Antibody Fv variants against a helix-turn-helix DNA binding domain protein

The target is a helix-turn-helix DNA binding domain protein: MVSPMAPNAPTGLVRRMFALFHLGGVQQKRADRLAVASYVTWRRIGTTDDLTEADIKAIVATLEYWRFAGQIEYRCRRIAESMQEVSA

The starting Fv, with each chain numbered sequentially: VH: EVQLVQSGAEVKKPGASVKVSCKASGYTFTDHYIHWVRQAPGQGLEWIGPIDPEDGETYYRRKFQGRVTMTADTSTSTVYMELSSLRSEDTAVYYCARYPSDKERLRTGLLYWGQGTLVTVSS VL: DVQVTQSPSSLSASVGDRVTITCRSSQSVPNGGDVVFLSWYLHKPGKAPQLLIYDASNRASGVPDRFSGSGSGTDFTLTISSLQPEDFATYYCLQEMFLPPTFGQGTKVEIK

A model of the two together, with the target as the first chain:
């Protein structure tokens, strides 16, 4: 059974999402990028394979705005650190 | 010191266009996005969108799509916001603003503001 | 768009009063929501807005310590512990957690 949108999401959109995670400094750690994805989508995202196309669009739009604010690295780090503090 | 200096007040008729300028100084112009915000009389502040001065990339709030155009001139360190098909509800003070730099720690909040440009649209 | 509603819309106060302004977002911050990109601004007629508080609770450089911010979830508060003559102004919150970023409608603080 294929999940609704993730396997069929446009390749360019998926590539852009991971590029934005890289610009935000969260690509290297799975837990960090999942924290950002969960924050943006309002869901606990346990794996990026569970992201729908709508989820990926929301992540891209939000991280692009944070990039335009000059804040992508700061905001991503704040979110990632907050999730680490909670789980500790 | 970071300064954002805007062009002077404008009076326009409905259907016309206005182009407001924002000249930046005190920092490397292409390193920071410039955001535009407006305030209509008796109303609150309203975000319009940003421009990246390095490559001209923009993002406009949906209500302004199709009527707003932002550009940047790196030779003069100036960004422009043009609003077309003006209506009376576009009467407002228009501000350019900028977030803190990396050296000021990556933080949120629009820290640096231009002095504002009053645009009056009247018949 | 996420709506941000300030309360009250206006208030009258005397110098020395403690003033509390609230900002309520129509959507809550996500689970793990200690991370809040919300700022507070002071705005006087004829002047540019002035950043007071960023990230819900941090004072911007040069802002007096009588200004403080707090809150989480949907409810955020700006407090002025002892109102000064220069504090009569309109105050705005700005949320940046959700696109598009949206300002509250403002709270006008007037002299009694």
């Amino acid at each position: 059974m294929v999940s609704p949108m993730a396997p069929n999401a446009p390749t360019g959109l998926v590539r852009r999402m991971f590029a934005l995670f890289h610009l935000g400094g969260v690509q290297q750690k799975r837990a960090d990028r999942l924290a950002v994805a969960s924050y943006v989508t309002w869901r606990r995202i346990g794996t990026t394979d569970d992201l729908t196309e709508a989820d990926i669009k929301a992540i891209v739009a939000t991280l692009e705005y944070w990039r335009f604010a000059g804040q992508i690295e700061y905001r991503c780090r704040r979110i990632a650190e907050s999730m680490q503090e909670v789980s500790a | 010191e970071v300064q954002l200096v805007q062009s002077g007040a404008e009076v326009k008729k409905p259907g016309a266009s206005v182009k407001v300028s924002c000249k930046a100084s005190g920092y490397t112009f292409t390193d920071h996005y410039i955001h535009w915000v407006r305030q209509a009389p008796g109303q609150g502040l309203e975000w319009i969108g940003p421009i990246d001065p390095e490559d001209g990339e923009t993002y406009y709030r949906r209500k302004f799509q199709g009527r707003v155009t932002m550009t940047a001139d790196t030779s003069t360190s100036t960004v422009y916001m043009e609003l077309s098909s003006l209506r009376s509800e576009d009467t407002a003070v228009y501000y350019c603003a900028r977030y803190p730099s990396d050296k000021e720690r990556l933080r949120t909040g629009l820290l640096y503001w231009g002095q504002g440009t009053l645009v009056t649209v009247s018949s | 768009d996420v709506q941000v509603t300030q309360s009250p819309s206006s208030l009258s106060a005397s110098v020395g009063d403690r003033v509390t302004i609230t900002c309520r977002s129509s959507q809550s911050v996500p689970n793990g929501g200690d991370v809040v990109f919300l700022s507070w601004y002071l705005h006087k007629p004829g002047k540019a807005p002035q950043l007071l508080i960023y990230d819900a609770s941090n004072r911007a450089s040069g802002v007096p310590d009588r200004f403080s911010g707090s809150g989480s979830g949907t409810d955020f508060t700006l407090t002025i512990s002892s109102l000064q003559p220069e504090d009569f102004a309109t105050y705005y919150c700005l949320q940046e957690m959700f696109l598009p970023p949206t300002f509250g409608q403002g709270t006008k603080v007037e002299i009694k």

All structures and outcomes here are computed predictions, untested by experiment.

The first candidate combines heavy Arg105Glu with light Phe98Thr. It ranks higher than the starting design and becomes the parent. Heavy 105 makes no lasting target contact with either charge, and light 98 rests on target Trp42 with either side chain. Elsewhere, heavy Arg107 gains packing against target Tyr74, and light Phe37 against target Arg78 and Ile79. The benefit may be indirect, and neither substitution can be credited alone.

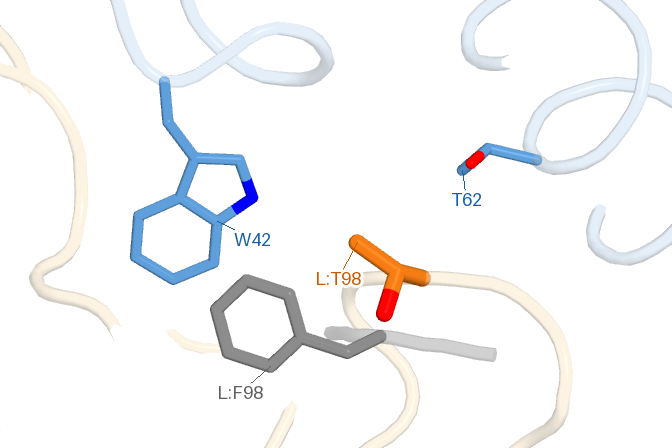
Light Phe98Thr is shown with the old side chain in gray, the new one in orange, and target Trp42 and Thr62 in blue. The close-ups each come from a single predicted structure, whose polar contacts are dashed; a bond that most other predictions lack is treated as absent in the text.

Heavy Arg107Pro with light Val35Lys decreases predicted affinity sharply. Proline in CDR-H3 loses a backbone hydrogen bond to target Gln71 and packing against target Tyr74. Lysine in CDR-L1 keeps the backbone bond to target Tyr39, but gives up valine's packing against target Tyr39, Arg78 and Ile79 and puts a positive charge near that arginine. Either change could be costly.

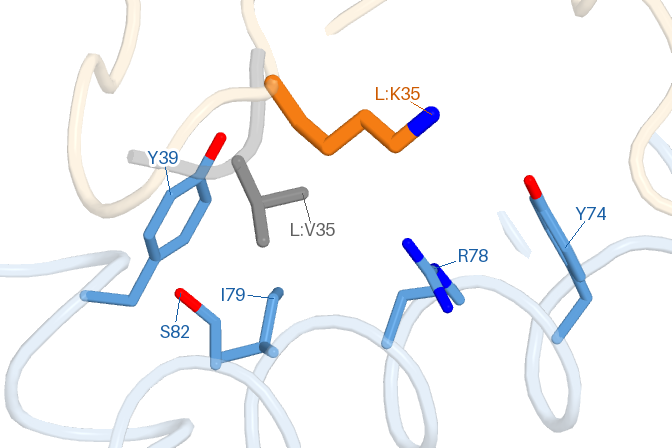
Light Val35Lys is shown with target Tyr39, Arg78 and Ile79.

Heavy Leu106Lys ranks about level with the parent and is not kept. This CDR-H3 leucine has no stable contact in the parent, and lysine only grazes target Tyr74, which suggests a peripheral position.

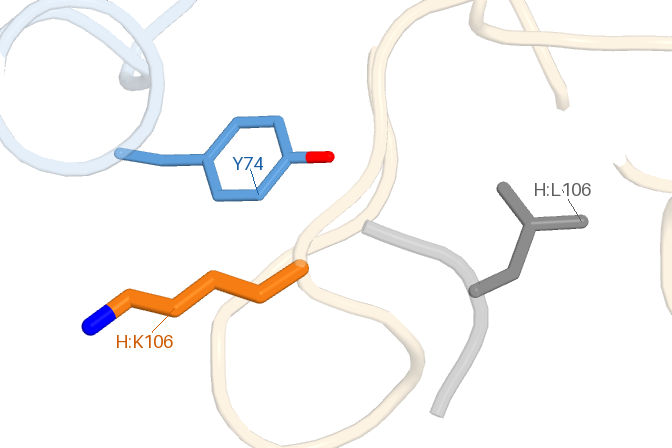
Heavy Leu106Lys appears beside target Tyr74, with the parent overlaid on the candidate's pose.

The candidate carrying heavy Tyr99Gln and light Asn31Asp is far inferior by the score. The CDR-H3 tyrosine hydrogen-bonds to target Tyr65 and lies against target Ala69, whereas glutamine only bonds to the Ala69 backbone. Light Asp31 gains a salt bridge to target Arg44, so the lost ring is the likelier cause, though it is not tested alone.

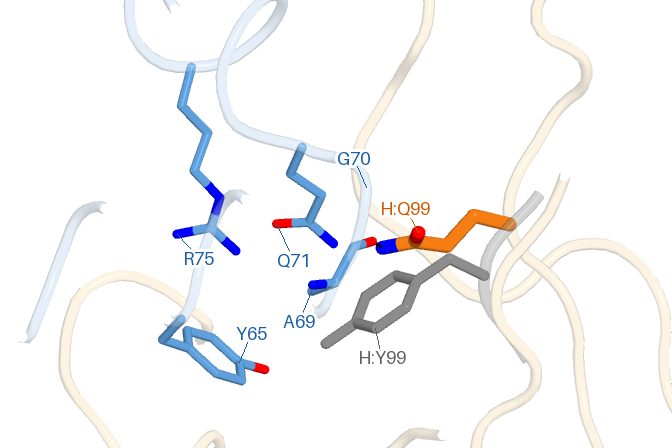
Heavy Tyr99Gln is drawn with target Tyr65, Ala69 and Gln71.

Light Asp55Leu ranks far lower than the parent. The CDR-L2 aspartate hydrogen-bonds to target Tyr74 and forms a salt bridge with target Arg78. Leucine can do neither, which plausibly explains the drop, but the candidate has no reliable pose from which to read contacts.

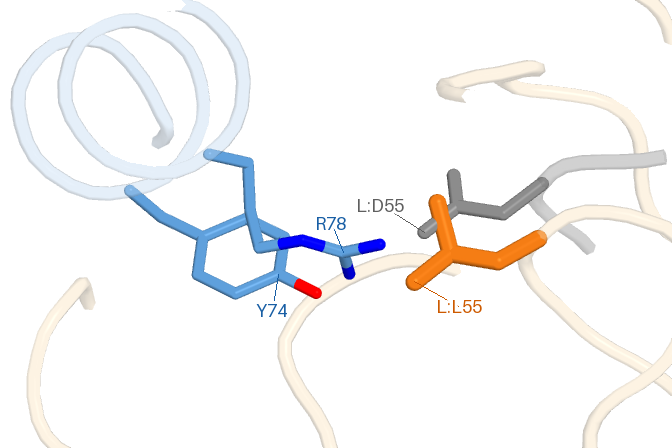
Light Asp55Leu is shown with target Tyr74 and Arg78.

With light Pro101Leu, predicted affinity decreases steeply. The CDR-L3 proline sits against target Tyr65. A larger, more flexible leucine may spoil that fit or the loop's shape, although the modelled complex is too uncertain to tell.

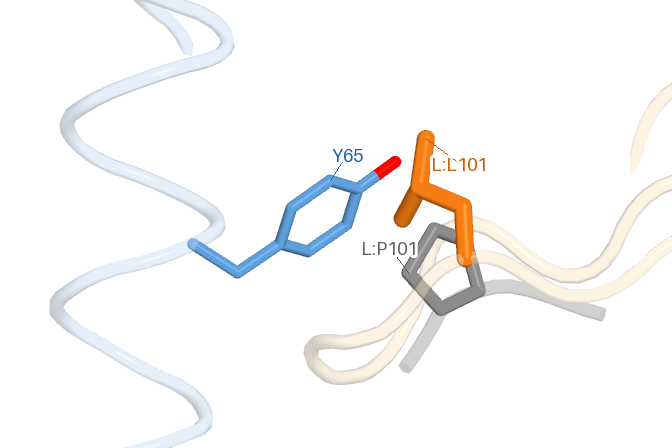
Light Pro101Leu appears beside target Tyr65, with the candidate overlaid on the parent's pose.

Heavy His35Met together with heavy Arg107Ser underperforms in silico. The CDR-H1 histidine hydrogen-bonds to the backbone of target Phe68, while methionine merely brushes target Tyr65. Serine keeps the backbone bond to target Gln71 but loses the packing on target Tyr74. Each substitution removes a contact, so either may contribute.

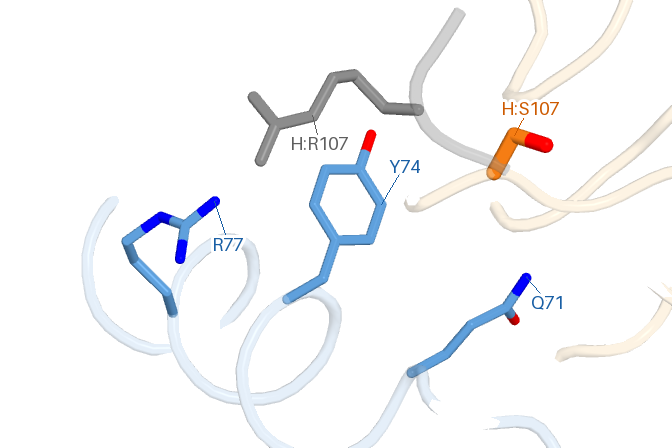
Heavy Arg107Ser is drawn with target Gln71, Tyr74 and Arg77.

Pairing heavy Arg107Tyr with light Thr98Ile gives a candidate that ranks lower. Tyrosine keeps the contacts with target Gln71 and Tyr74 and removes a like charge near target Arg77, and isoleucine still meets target Trp42. These contacts do not explain the result. The cost may lie elsewhere, as heavy His35 and Thr108 lose hydrogen bonds to the target.

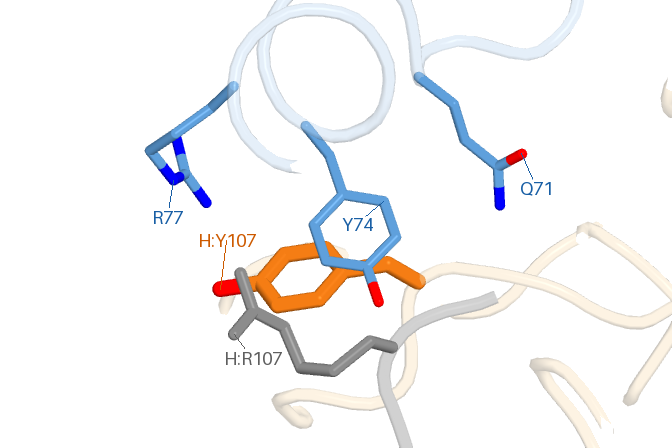
Heavy Arg107Tyr is drawn with target Gln71, Tyr74 and Arg77.

Heavy Pro50Gly with light Leu99Gly increases predicted affinity, and both pass into the new parent. Heavy 50, in CDR-H2, gives up most of its contact with target Phe68. Light 99, in CDR-L3, trades packing against target Ala61 and Tyr65 for a backbone hydrogen bond to target Thr62. Neighbouring contacts rearrange, with heavy His35 now lying against target Tyr65. The glycines may give the loops room to settle against this helix, though their separate effects are unknown.

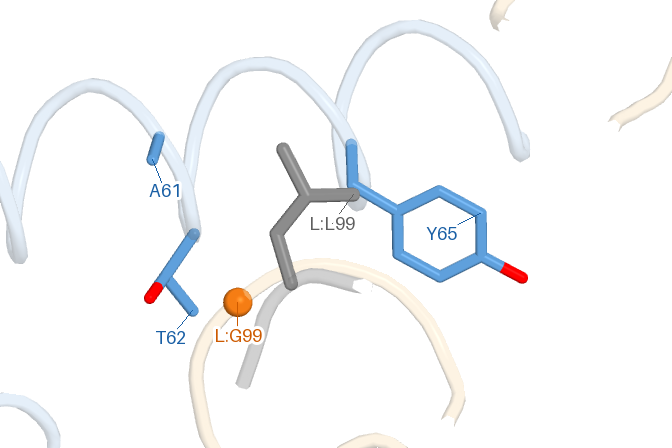
Light Leu99Gly is shown with target Ala61, Thr62 and Tyr65.

Light Met97Tyr plus light Pro100Tyr is inferior by the score. Both CDR-L3 rings add packing, the first against target Trp42 and the second against target Tyr65. However, light Pro30 loses target Tyr39, and heavy Arg107 and Thr108 lose hydrogen bonds to target Gln71 and Arg75, respectively. The extra bulk may disturb more than it adds.

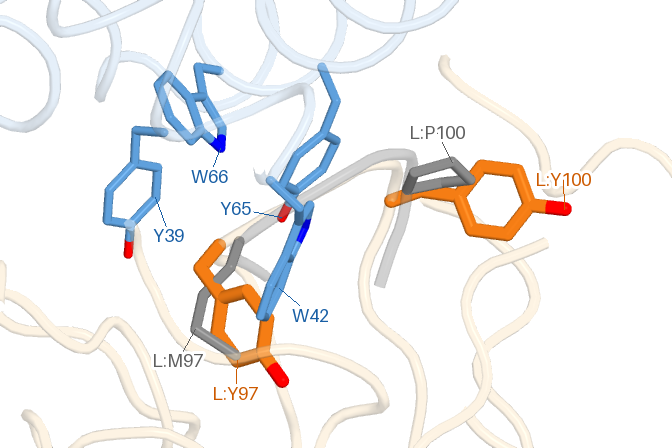
Light Met97Tyr and Pro100Tyr appear with target Tyr39, Trp42, Tyr65 and Trp66.

Heavy Arg107Ile alone outperforms the parent in silico and is carried forward. Arginine's backbone bond to target Gln71 and its packing on target Tyr74 give way to a glancing contact with Gln71, so the local contacts do not account for the gain. It may arise in CDR-H1, where heavy His35 packs against target Phe68 and regains the bond to its backbone, and heavy Tyr33 shifts onto target Arg67.

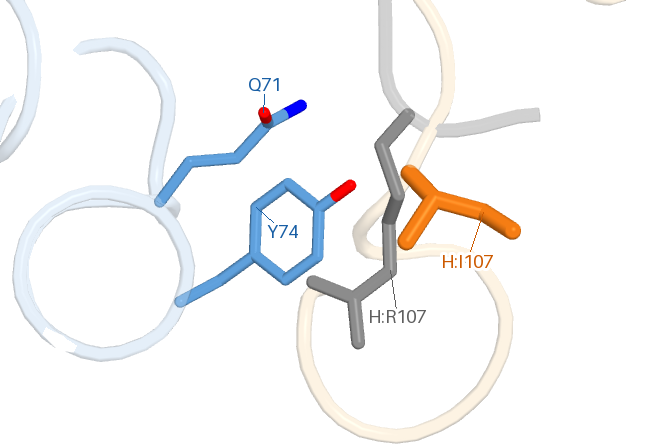
Heavy Arg107Ile is shown with target Gln71 and Tyr74.

When heavy Asp102Thr joins light Phe37Tyr, predicted affinity decreases. Threonine gains a contact with target Gly70 where aspartate had no steady one. In CDR-L1, phenylalanine nestles among target Tyr39, Trp66, Arg75 and Ile79, but tyrosine retains only Arg75. The added hydroxyl may fit poorly in this largely nonpolar site.

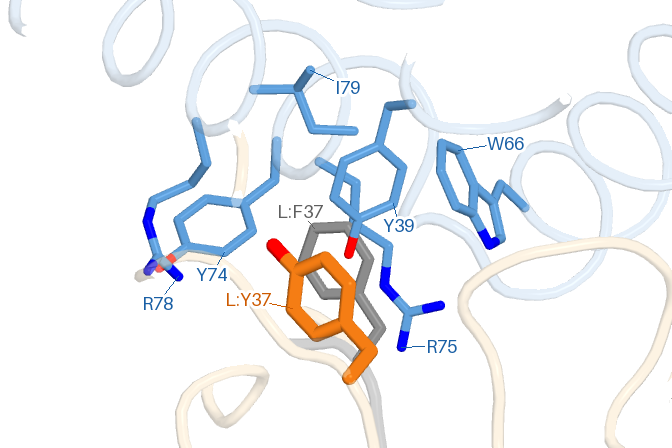
Light Phe37Tyr is drawn with target Tyr39, Trp66, Arg75 and Ile79.

Light Ser28Ala with light Phe37Ile ranks far lower. Light 28 only skims target Trp42 before and after, while isoleucine keeps just target Arg75 of the phenylalanine's partners. A short, branched side chain probably cannot span the site as a flat ring does, although the pairing leaves this unproven.

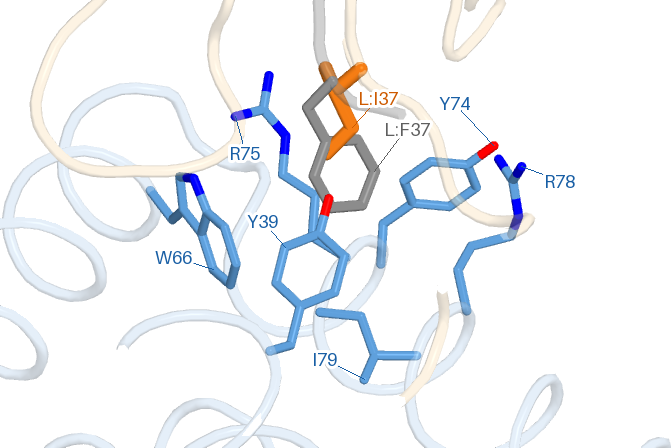
Light Phe37Ile is drawn with target Tyr39, Trp66, Arg75 and Ile79.

Heavy Glu57Met leaves predicted affinity essentially unchanged, and the parent stays. The CDR-H2 glutamate forms a salt bridge with target Arg67 and rests on target Phe68, but also lies near the like charge of target Glu64. Methionine touches Arg67 and Phe68 only lightly. Lost attraction and relieved repulsion may roughly cancel.

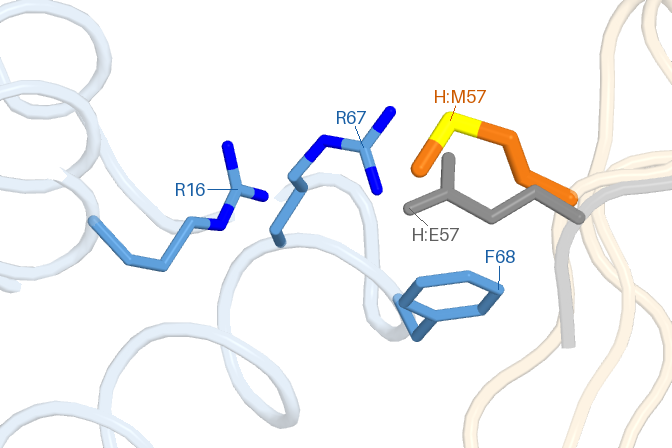
Heavy Glu57Met is shown with target Arg16, Arg67 and Phe68.

Heavy Ile107Arg combined with light Glu96Asp underperforms by a wide margin in silico. Arginine recovers its contacts with target Gln71 and Tyr74 but sits near target Arg77, and it undoes a favorable substitution. Aspartate in CDR-L3 keeps the salt bridge to target Arg75, yet loses glutamate's packing against target Tyr65 and Arg75 and changes hydrogen-bond partners. Its shorter reach may add to the cost of the reversion.

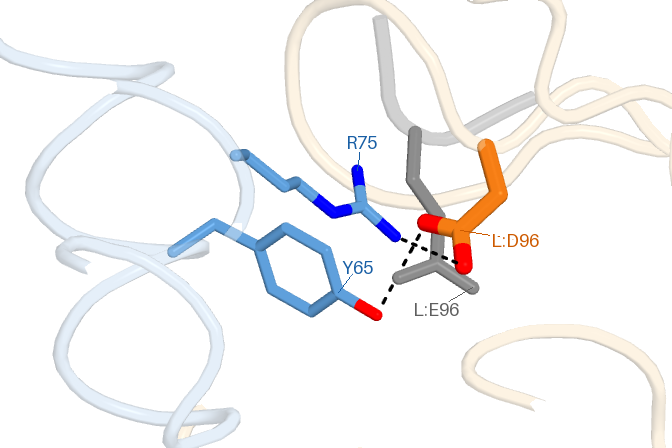
Light Glu96Asp is shown with target Tyr65 and Arg75.

Heavy His35Tyr with heavy Tyr59Phe is inferior to the parent by the score. Heavy Tyr35 hydrogen-bonds to target Tyr65 but abandons histidine's hold on target Phe68. Heavy Phe59 still lies against target Glu64, Tyr65 and Phe68, but without a hydroxyl it loses the bond to the target Ala61 backbone. Either lost link to the helix could matter.

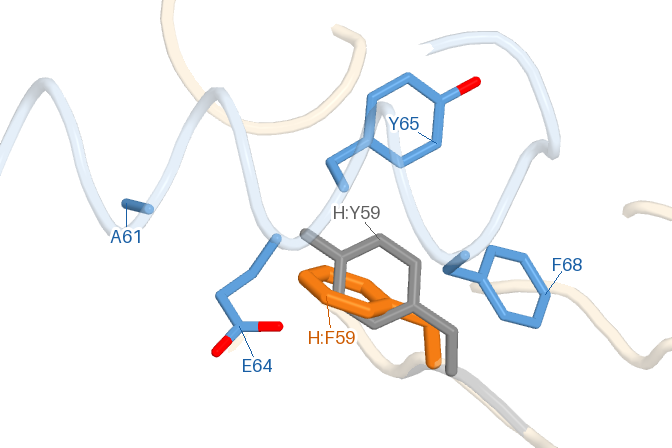
Heavy Tyr59Phe appears with target Ala61, Glu64, Tyr65 and Phe68, with the parent overlaid on the candidate's pose.

The best design carries heavy Pro50Gly, Arg105Glu and Arg107Ile with light Phe98Thr and Leu99Gly. It ranks far higher than the start, and its interface is predicted with confidence.

Its sequence is: VH: EVQLVQSGAEVKKPGASVKVSCKASGYTFTDHYIHWVRQAPGQGLEWIGGIDPEDGETYYRRKFQGRVTMTADTSTSTVYMELSSLRSEDTAVYYCARYPSDKEELITGLLYWGQGTLVTVSS VL: DVQVTQSPSSLSASVGDRVTITCRSSQSVPNGGDVVFLSWYLHKPGKAPQLLIYDASNRASGVPDRFSGSGSGTDFTLTISSLQPEDFATYYCLQEMTGPPTFGQGTKVEIK

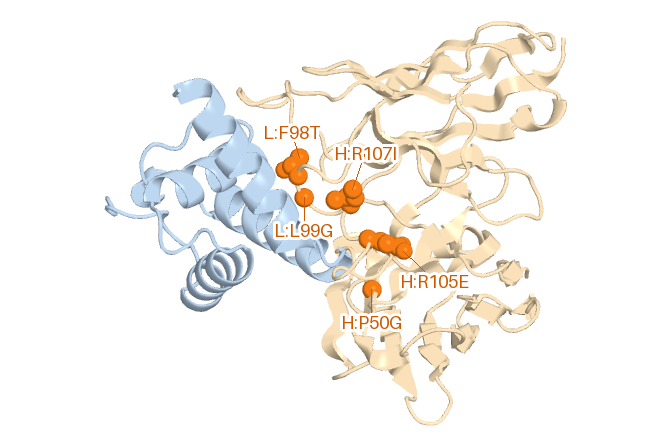
The whole final complex shows the target in pale blue, the binder in pale orange, and side chains that differ from the start as orange spheres.

The predictions favor a binder that covers two patches. At target Tyr65 and Phe68, they favor rings and well-placed hydrogen bonds from heavy His35, Tyr59 and Tyr99, alongside light Pro101. At target Tyr39, Tyr74, Arg75, Arg78 and Ile79, they favor nonpolar packing from light Val35 and Phe37, with acidic light Asp55 and Glu96 meeting the arginines. The evidence is most direct for light Asp55 and Pro101, since the others change only in pairs.

Around this core, the predictions prefer isoleucine to arginine at heavy 107 and, as parts of paired substitutions, glycine at heavy 50 and light 99 and threonine at light 98, beside target Trp42. Heavy 57 and 106 each tolerate the one replacement tried. The rankings argue against positive charge near target Arg78, removing or shortening the two light-chain acids, replacing light Phe37, and crowding CDR-L3 with large side chains, even when these add contacts of their own.